User: My target is a DOT1 domain-containing protein from Thermodesulforhabdus norvegica, possibly just one domain of it, and my binder is a nanobody.

Target: MLRSEEFRKIYRYYAELYKIHDEVPYRSTSVGMWAVSRPVSIYYFFQKLNLQGRRLFIDAGSGDGVVVAVASIFTNAVGIEIDPELCTLAAQAYRTLDLANASVICGNYLTLNIYYADTIYIYPDKPFDPLADLLKSKNWSGELWVYGLHFPPRGWTLRATETAGRDRLCVYAI

Starting nanobody: EVQLVESGGGVVQPGGSLRLSCVASRIISRLNNMAWYRQTPGNQRDWLATIIGGGFKLYADSVKGRFTVSRDNAKNTVYLQMNSLRPEDTALYYCRDDPNQYWGQGTLVTVSS

Predicted structure:
């Protein structure tokens, strides 16, 4: 199956899950705000950054699992999510879409050994110094992919910024 | 509906080894990821190890290098090999499909001299 066809299956699943019928760029859901354009931008960014060439992608705070679902088109993708309702929603999506490379672990990413990943993604709603400091303390050699511009990790080197409309994905290394 | 049964617990001396087994019900057609947890009285369950469908294995720092997770898809079974056991490894051990919120009864491991 082509990656674009697999992406459309994922997009349709989440659009139907949240009953997205209009051109409204955001929709309030039982699990928070879901942006109609974000999965498309994420798919574009993952192609641009050659996620296919990576071994293990981890989404720290993966929420409803849409980012992990898209990442699983390219490589092994694992979400870490502490909210059990969101974990269940994500696991249901991966089962329904038959995404063998997508998984979710219900837990705290600060206590899991996520530094086995060569790519760690986060969409922060606040500074994430505990995670950034943990990865530095482990002398982690992977790439930290941060969605948006609001919470750059202090003391990390910005390697690239990918842009799709108003969406940004920033690539950091130690 | 997924049912998981843990076994292989017992009493061992410090430095000893045990191999835990987790057998999935006959209804399961596939397992995307499987995880091991442990729990001491009065505490939350602690995550120990996960094996995902692609074969990647993740371990908590407290058990890395001592415990090994593996799976045998033909037997619908996941294993936890525990070496160099310590008294603080004494706990009730659980396996599950990690997103699933149902817990079995677990298998007890006691490490004491």
């Amino acid at each position: 199956m082509l990656r674009s066809e697999e992406f459309r299956k994922i997009y349709r699943y989440y659009a139907e899950l949240y009953k997205i019928h209009d051109e409204v760029p955001y929709r309030s859901t039982s699990v928070g705000m879901w942006a109609v354009s974000r999965p498309v931008s994420i798919y574009y960014f993952f192609q641009k950054l050659n996620l296919q060439g990576r071994r293990l992608f981890i989404d720290a705070g993966s929420g409803d699992g849409v980012v992990v679902a898209v990442a699983s088109i390219f490589t092994n993708a694992v979400g870490i999510e502490i909210d059990p309702e969101l974990c269940t929603l994500a696991a249901q999506a991966y089962r329904t879409l038959d995404l063998a490379n997508a998984s979710v672990i219900c837990g705290n990413y600060l206590t899991l050994n996520i530094y086995y990943a060569d790519t760690i993604y986060i969409y922060p709603d606040k500074p994430f110094d505990p995670l950034a400091d943990l990865l530095k303390s482990k002398n982690w050699s992977g790439e930290l992919w941060v969605y948006g511009l609001h919470f750059p990790p202090r003391g990390w080197t910005l390697r690239a910024t990918e842009t799709a409309g108003r969406d940004r994905l920033c690539v950091y290394a130690i | 509906e997924v049912q998981l049964v843990e076994s292989g617990g017992g009493v061992v001396q410090p430095g000893g080894s045990l191999r835990l087994s987790c057998v999935a019900s006959r209804i399961i057609s596939r397992l995307n990821n499987m995880a091991w947890y442990r729990q001491t009285p009065g505490n939350q369950r602690d995550w120990l190890a996960t094996i995902i469908g692609g074969g990647f294995k993740l371990y908590a720092d407290s058990v890395k290098g001592r415990f090994t997770v593996s799976r045998d898809n033909a037997k619908n079974t996941v294993y936890l090999q525990m070496n160099s056991l310590r008294p603080e490894d004494t706990a009730l051990y659980y396996c599950r499909d990690d997103p699933n919120q149902y817990w079995g009864q677990g298998t007890l491991v006691t490490v004491s001299s």

Where is the site?

Expert: It spans a helix, several strands and nearby loops of the target. Residues are numbered sequentially along each chain, without an antibody scheme. All structures and outcomes here are computed: plausible, but untested by experiment.

User: Binder Leu58, in CDR2, rests against target Tyr116. What does L58N do?

Expert: Predicted binding is weaker, and the variant cannot be placed reliably. A polar amide is probably a poor substitute for leucine against an aromatic ring.

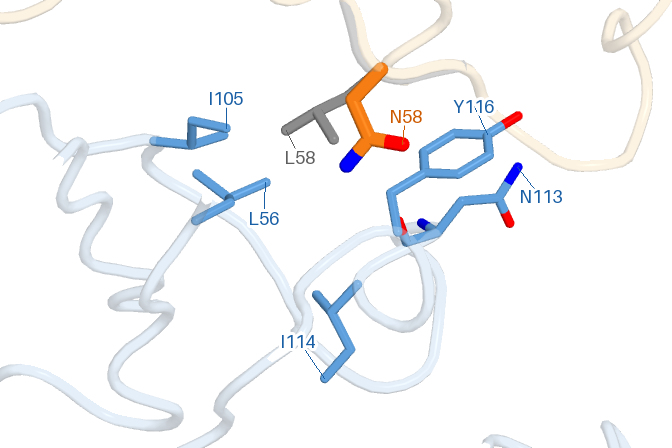
L58N near target Leu56, Ile105 and Tyr116, with the old side chain gray, the new one orange and target residues blue. In every panel, a dashed line is a polar contact in that particular model; the text follows the consensus of the predictions, so the two can differ.

User: Next door, binder Lys57 only grazes target Tyr116. What about K57T?

Expert: The modelled interface deteriorates, leaving the binding mode uncertain. So marginal a contact does not explain the loss.

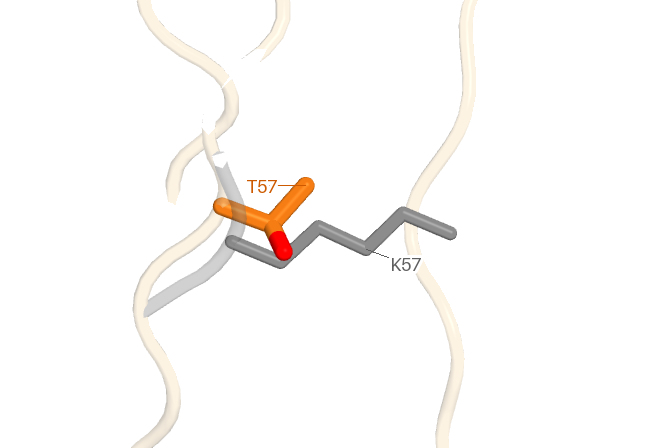
K57T, with no target residue close enough to draw.

User: Binder Phe56, also in CDR2, lies against target Arg55, Leu56 and Asn76. How does F56Y fare?

Expert: It is inferior by the score, with no dependable placement. The added hydroxyl may lack room or a hydrogen-bond partner. The starting design remains the running best.

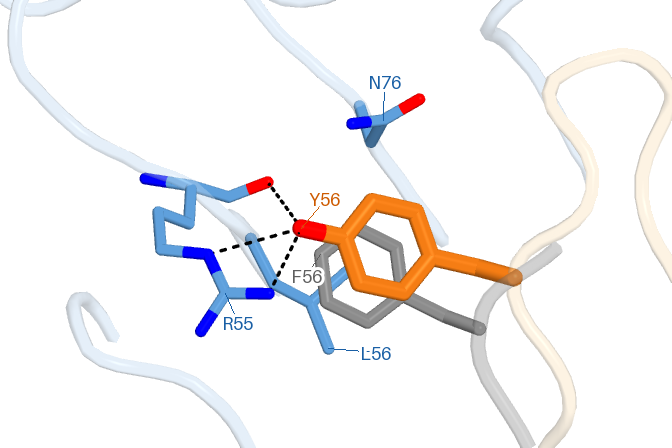
F56Y beside target Arg55, Leu56 and Asn76.

User: In CDR1, binder Asn33 contacts target Ser103 and hydrogen-bonds to the backbone of target Val104. And N33S?

Expert: The modelled interface improves, making this the running best. Serine only brushes target Ser103 and gives up the backbone bond, so contacts alone do not explain the gain. A smaller residue may sit more easily against this strand.

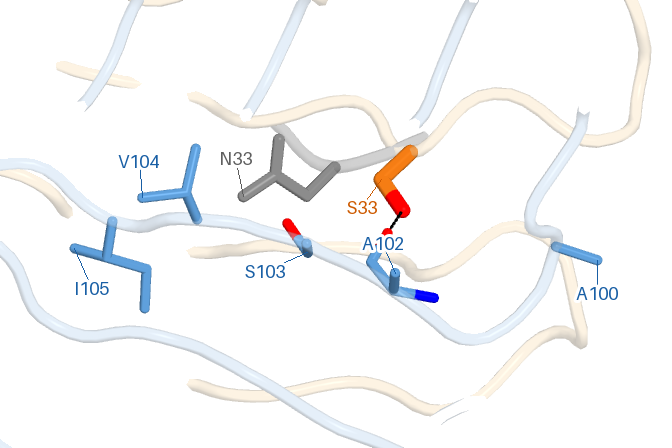
N33S beside target Ala102, Ser103 and Val104.

User: Binder Asp98, in CDR3, now has no consistent partner. What happens with D98M?

Expert: It is expected to reduce affinity. Methionine reaches target Ala91 and Gln92, and binder Ser33 bonds to target Ser103, but binder Leu31 leaves target Ala100. Nonpolar bulk may suit this partly polar helix face poorly.

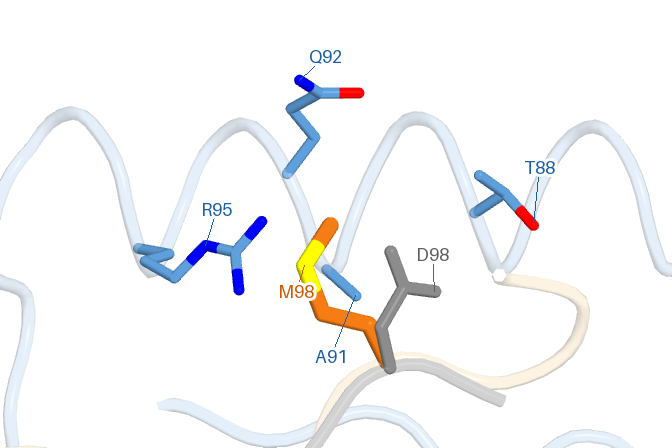
D98M near target Thr88, Ala91, Gln92 and Arg95.

User: Binder Ile52, in CDR2, touches target Val78 and Ser103. What comes of I52L?

Expert: Predicted binding is stronger, and the change is kept. Leucine meets target Asn76, Asn101 and Ser103. Binder Ser33 gains a hydrogen bond to target Ser103 and binder Asp97 a salt bridge to target Arg95, though binder Leu31 loses target Ala100. Branching farther from the backbone probably fits this surface better.

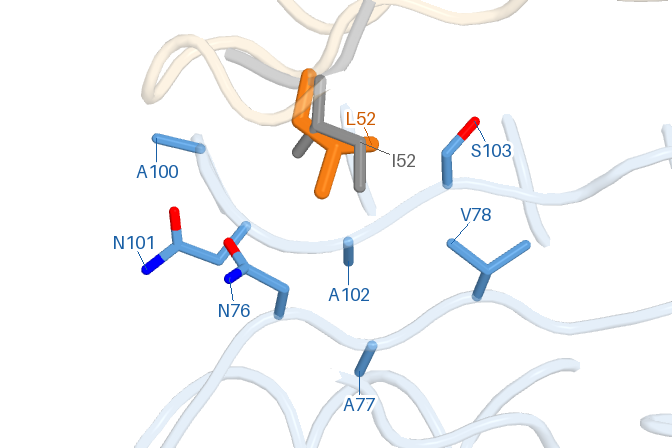
I52L among target Asn76, Val78, Asn101 and Ser103.

User: Binder Asp98 now contacts target Thr88 and Ala91 and forms a salt bridge with target Arg95. What about D98Q?

Expert: The score is essentially unchanged, so the running best stands. Glutamine retains only target Ala91, and binder Asn100 loses its links to target Pro84 and Thr88. Those contacts and the salt bridge appear dispensable.

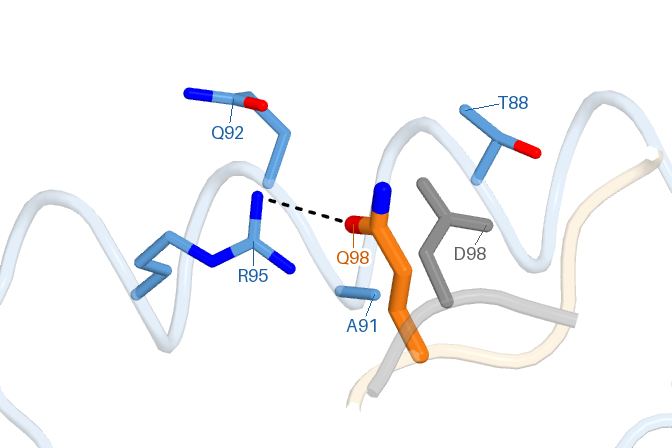
D98Q near target Thr88, Ala91 and Arg95.

User: Consider L52F/G54A/F56L/N100G. Binder Leu52 touches target Asn76, Asn101 and Ser103, and binder Phe56 touches target Leu56 and Asn76. Binder Gly54 bonds backbone to backbone with target Ala100, while binder Asn100 bonds to target Pro84 and Thr88.

Expert: The modelled interface deteriorates sharply, and no credible arrangement emerges. Reshaping CDR2 may spoil its fit, but no single change can be blamed.

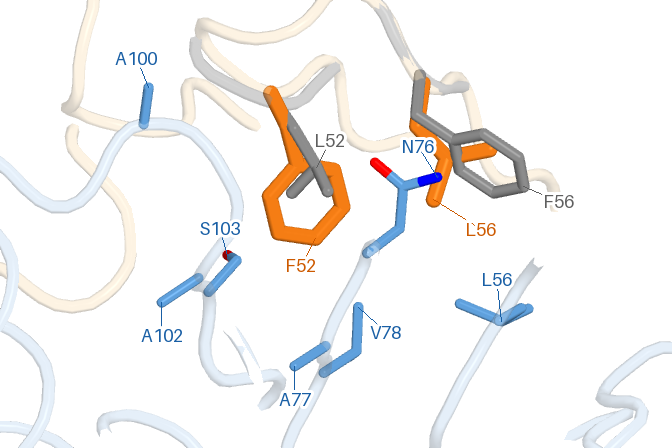
L52F and F56L near target Leu56, Asn76, Val78 and Ser103.

User: What about L31S/G54N/D98Q/P99T? Binder Leu31 has no regular partner, and binder Gly54 has its backbone bond. In CDR3, Asp98 touches target Thr88, Ala91 and Arg95, and Pro99 touches target Cys106.

Expert: This variant is superior by the score and becomes the running best, with the nanobody repositioned. Binder Ser31 hydrogen-bonds to target Asp98 and touches target Ala100. Binder Asn54 keeps the backbone bond, adds a bond to target Asn76 and meets target Asn101. Binder Gln98 bonds to target Ser103, and the backbone of binder Thr99 to target Arg95.

Binder Gln101 reaches target Ala91, while some contacts vanish, including the salt bridge from binder Asp97. The new polar pairings plausibly outweigh the losses, but the credit belongs to the set.

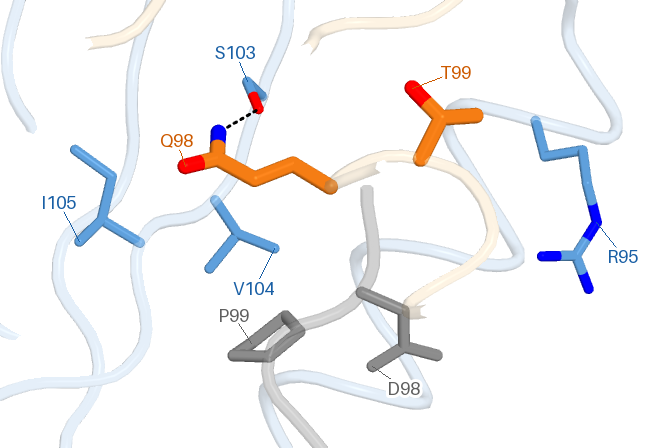
D98Q and P99T near target Arg95, Ser103 and Val104.

User: Binder Gly53, in CDR2, also shares a backbone hydrogen bond with target Ala100. What does G53D do?

Expert: Predicted binding is weaker. Aspartate just skims target Ala100, the bond disappears, and binder Ser31 loses that residue too. Glycine probably permits a close approach that a side chain obstructs.

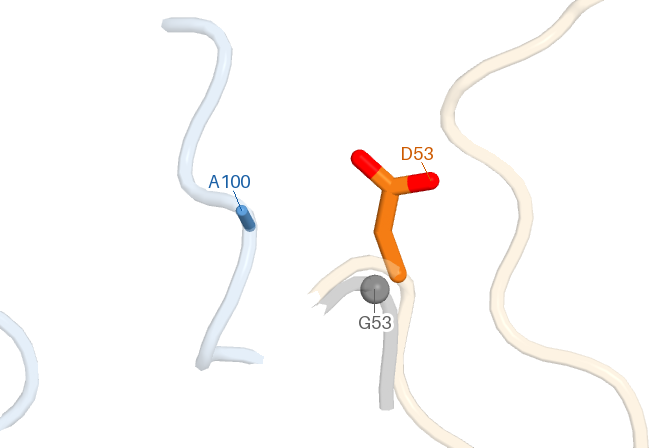
G53D beside target Ala100.

User: And S31L/N54G/K57P/T99P? Binder Ser31, Asn54 and Thr99 bond to target Asp98, Asn76 and Arg95 respectively, and binder Lys57 grazes target Tyr116.

Expert: It is expected to reduce affinity greatly. The nanobody moves, its Leu31 and Pro57 find no lasting partners, and its Gly54 keeps only the backbone bond. Binder Pro99 touches target Ala91, which binder Gln101 leaves. The lost hydrogen bonds are a likely cause, although proline at 57 could also distort CDR2.

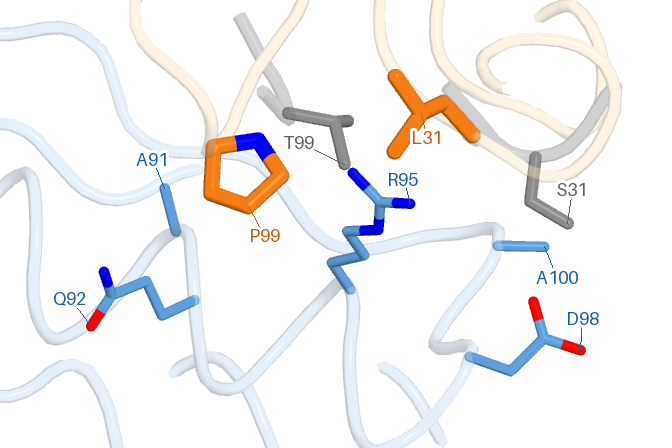
T99P and S31L near target Ala91, Arg95, Asp98 and Ala100.

User: How does S31G/S33R/L52K/G53H fare? Binder Ser31 bonds to target Asp98, binder Ser33 to target Ala102 and Ser103, and binder Gly53 to target Ala100. Binder Leu52 contacts target Asn76, Val78 and Asn101.

Expert: It is far inferior by the score, and the model cannot settle on a complex. Bulky or charged side chains may crowd this close-fitting region, though their effects cannot be separated.

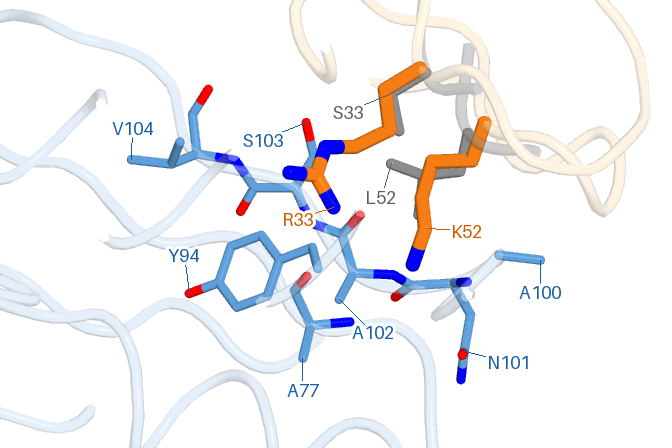
L52K and S33R near target Ala100, Asn101, Ala102 and Ser103.

User: What about S33I alone, replacing the serine that bonds to target Ser103 and the backbone of target Ala102?

Expert: Predicted binding is much weaker, with no trustworthy placement. Isoleucine adds bulk and removes the hydroxyl. Since serine also beats asparagine, this position seems to need a small polar residue.

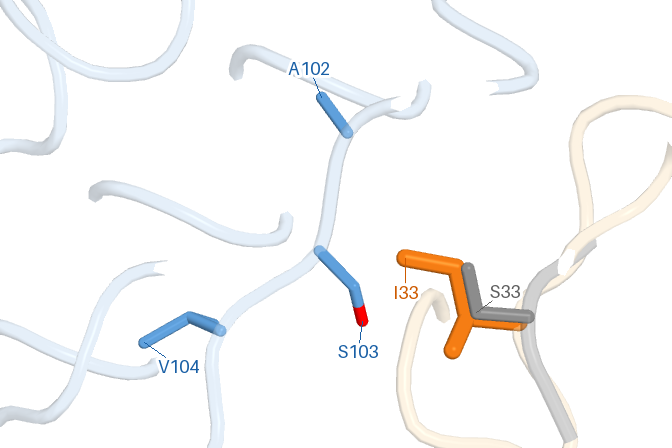
S33I beside target Ala102, Ser103 and Val104.

User: Binder Asn100, in CDR3, now hydrogen-bonds to target Arg95. What happens with N100S?

Expert: The change is expected to enhance affinity and joins the running best. Serine itself only brushes target Thr88. However, binder Ser31 nestles against target Asp98, binder Asn32 meets target Arg95, and framework Tyr37 bonds to the backbone of target Cys106. Binder Gln98 loses target Ser103, and binder Gln101 loses target Ala91. The shorter side chain may help indirectly, letting other residues settle.

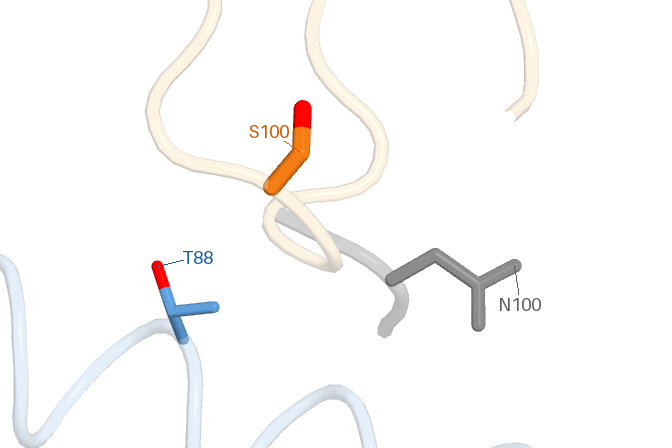
N100S beside target Thr88.

User: Take S33L/G53D/N54G/T99V. Binder Ser33 bonds to target Ser103, binder Gly53 to target Ala100, and binder Asn54 to target Asn76 and Ala100. Binder Thr99 lies along target Ala91, Gln92 and Arg95, with hydrogen bonds to the latter two.

Expert: The modelled interface deteriorates severely, and the binding mode becomes unclear. G53D is already unfavorable alone, and leucine at 33 resembles the poorly tolerated isoleucine. Losing polar groups at 54 and 99 may add to that.

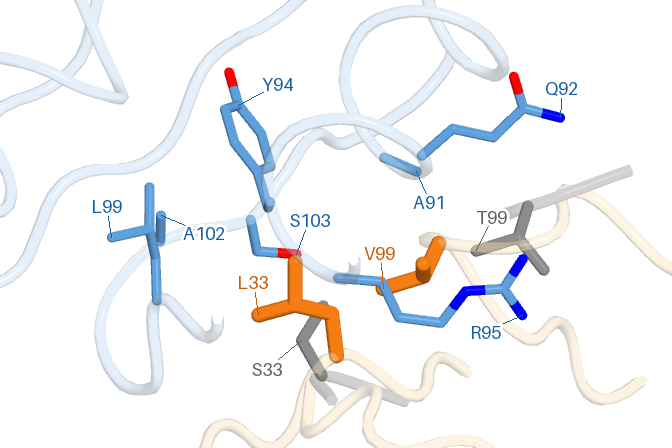
T99V and S33L near target Gln92, Arg95 and Ser103.

User: And G53S/F56Y/T99N/Q101K? Binder Gly53 and Thr99 have those same partners, binder Phe56 rests on target Arg55, Leu56 and Asn76, and binder Gln101 touches target Glu85.

Expert: Predicted binding is far weaker, and no convincing complex forms. Lysine might pair with target Glu85, but the variant also repeats the unfavorable F56Y and gives position 53 a side chain. Each change's share is unknown.

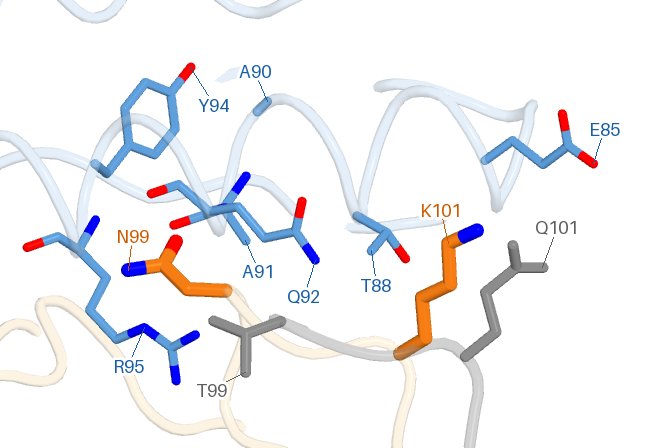
T99N and Q101K near target Glu85, Gln92 and Arg95.

User: Which design is best overall?

Expert: The one carrying L31S/N33S/I52L/G54N/D98Q/P99T/N100S. It is far superior to the start by the score, and its interface is predicted with confidence.

Final nanobody: EVQLVESGGGVVQPGGSLRLSCVASRIISRSNSMAWYRQTPGNQRDWLATILGNGFKLYADSVKGRFTVSRDNAKNTVYLQMNSLRPEDTALYYCRDQTSQYWGQGTLVTVSS

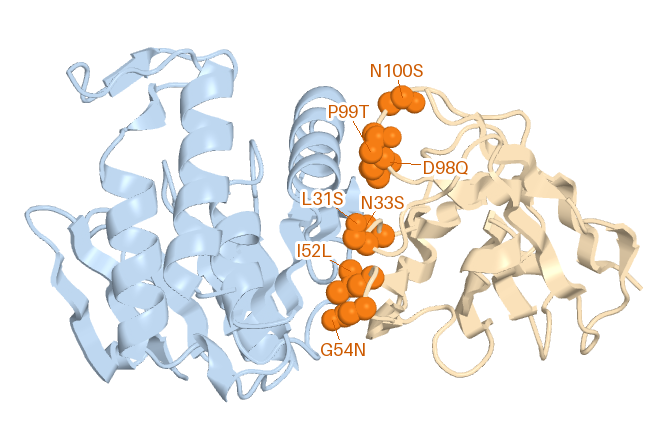
The whole final complex, with the target pale blue, the binder pale orange and side chains that differ from the start as orange spheres.

User: What does this target want from a binder?

Expert: The predictions favor a close fit around target Ala100 to Ser103, with a small polar serine at binder position 33, leucine at 52 and glycine at 53. They also favor hydrophobic Phe56 and Leu58 on the binder, covering target Leu56, Val78 and Tyr116. Framework Trp47, untested here, lies against target Ile105 and Leu112.

Neutral hydrogen-bonding residues are favored as a group: binder Ser31 for target Asp98, binder Asn54 for target Asn76, and binder Thr99 for target Gln92 and Arg95. Binder position 100 does better with a compact serine, and 98 accepts either aspartate or glutamine.

The predictions argue against bulk at binder position 33, aspartate and probably other side chains at 53, tyrosine at 56, threonine at 57, asparagine at 58 and methionine at 98.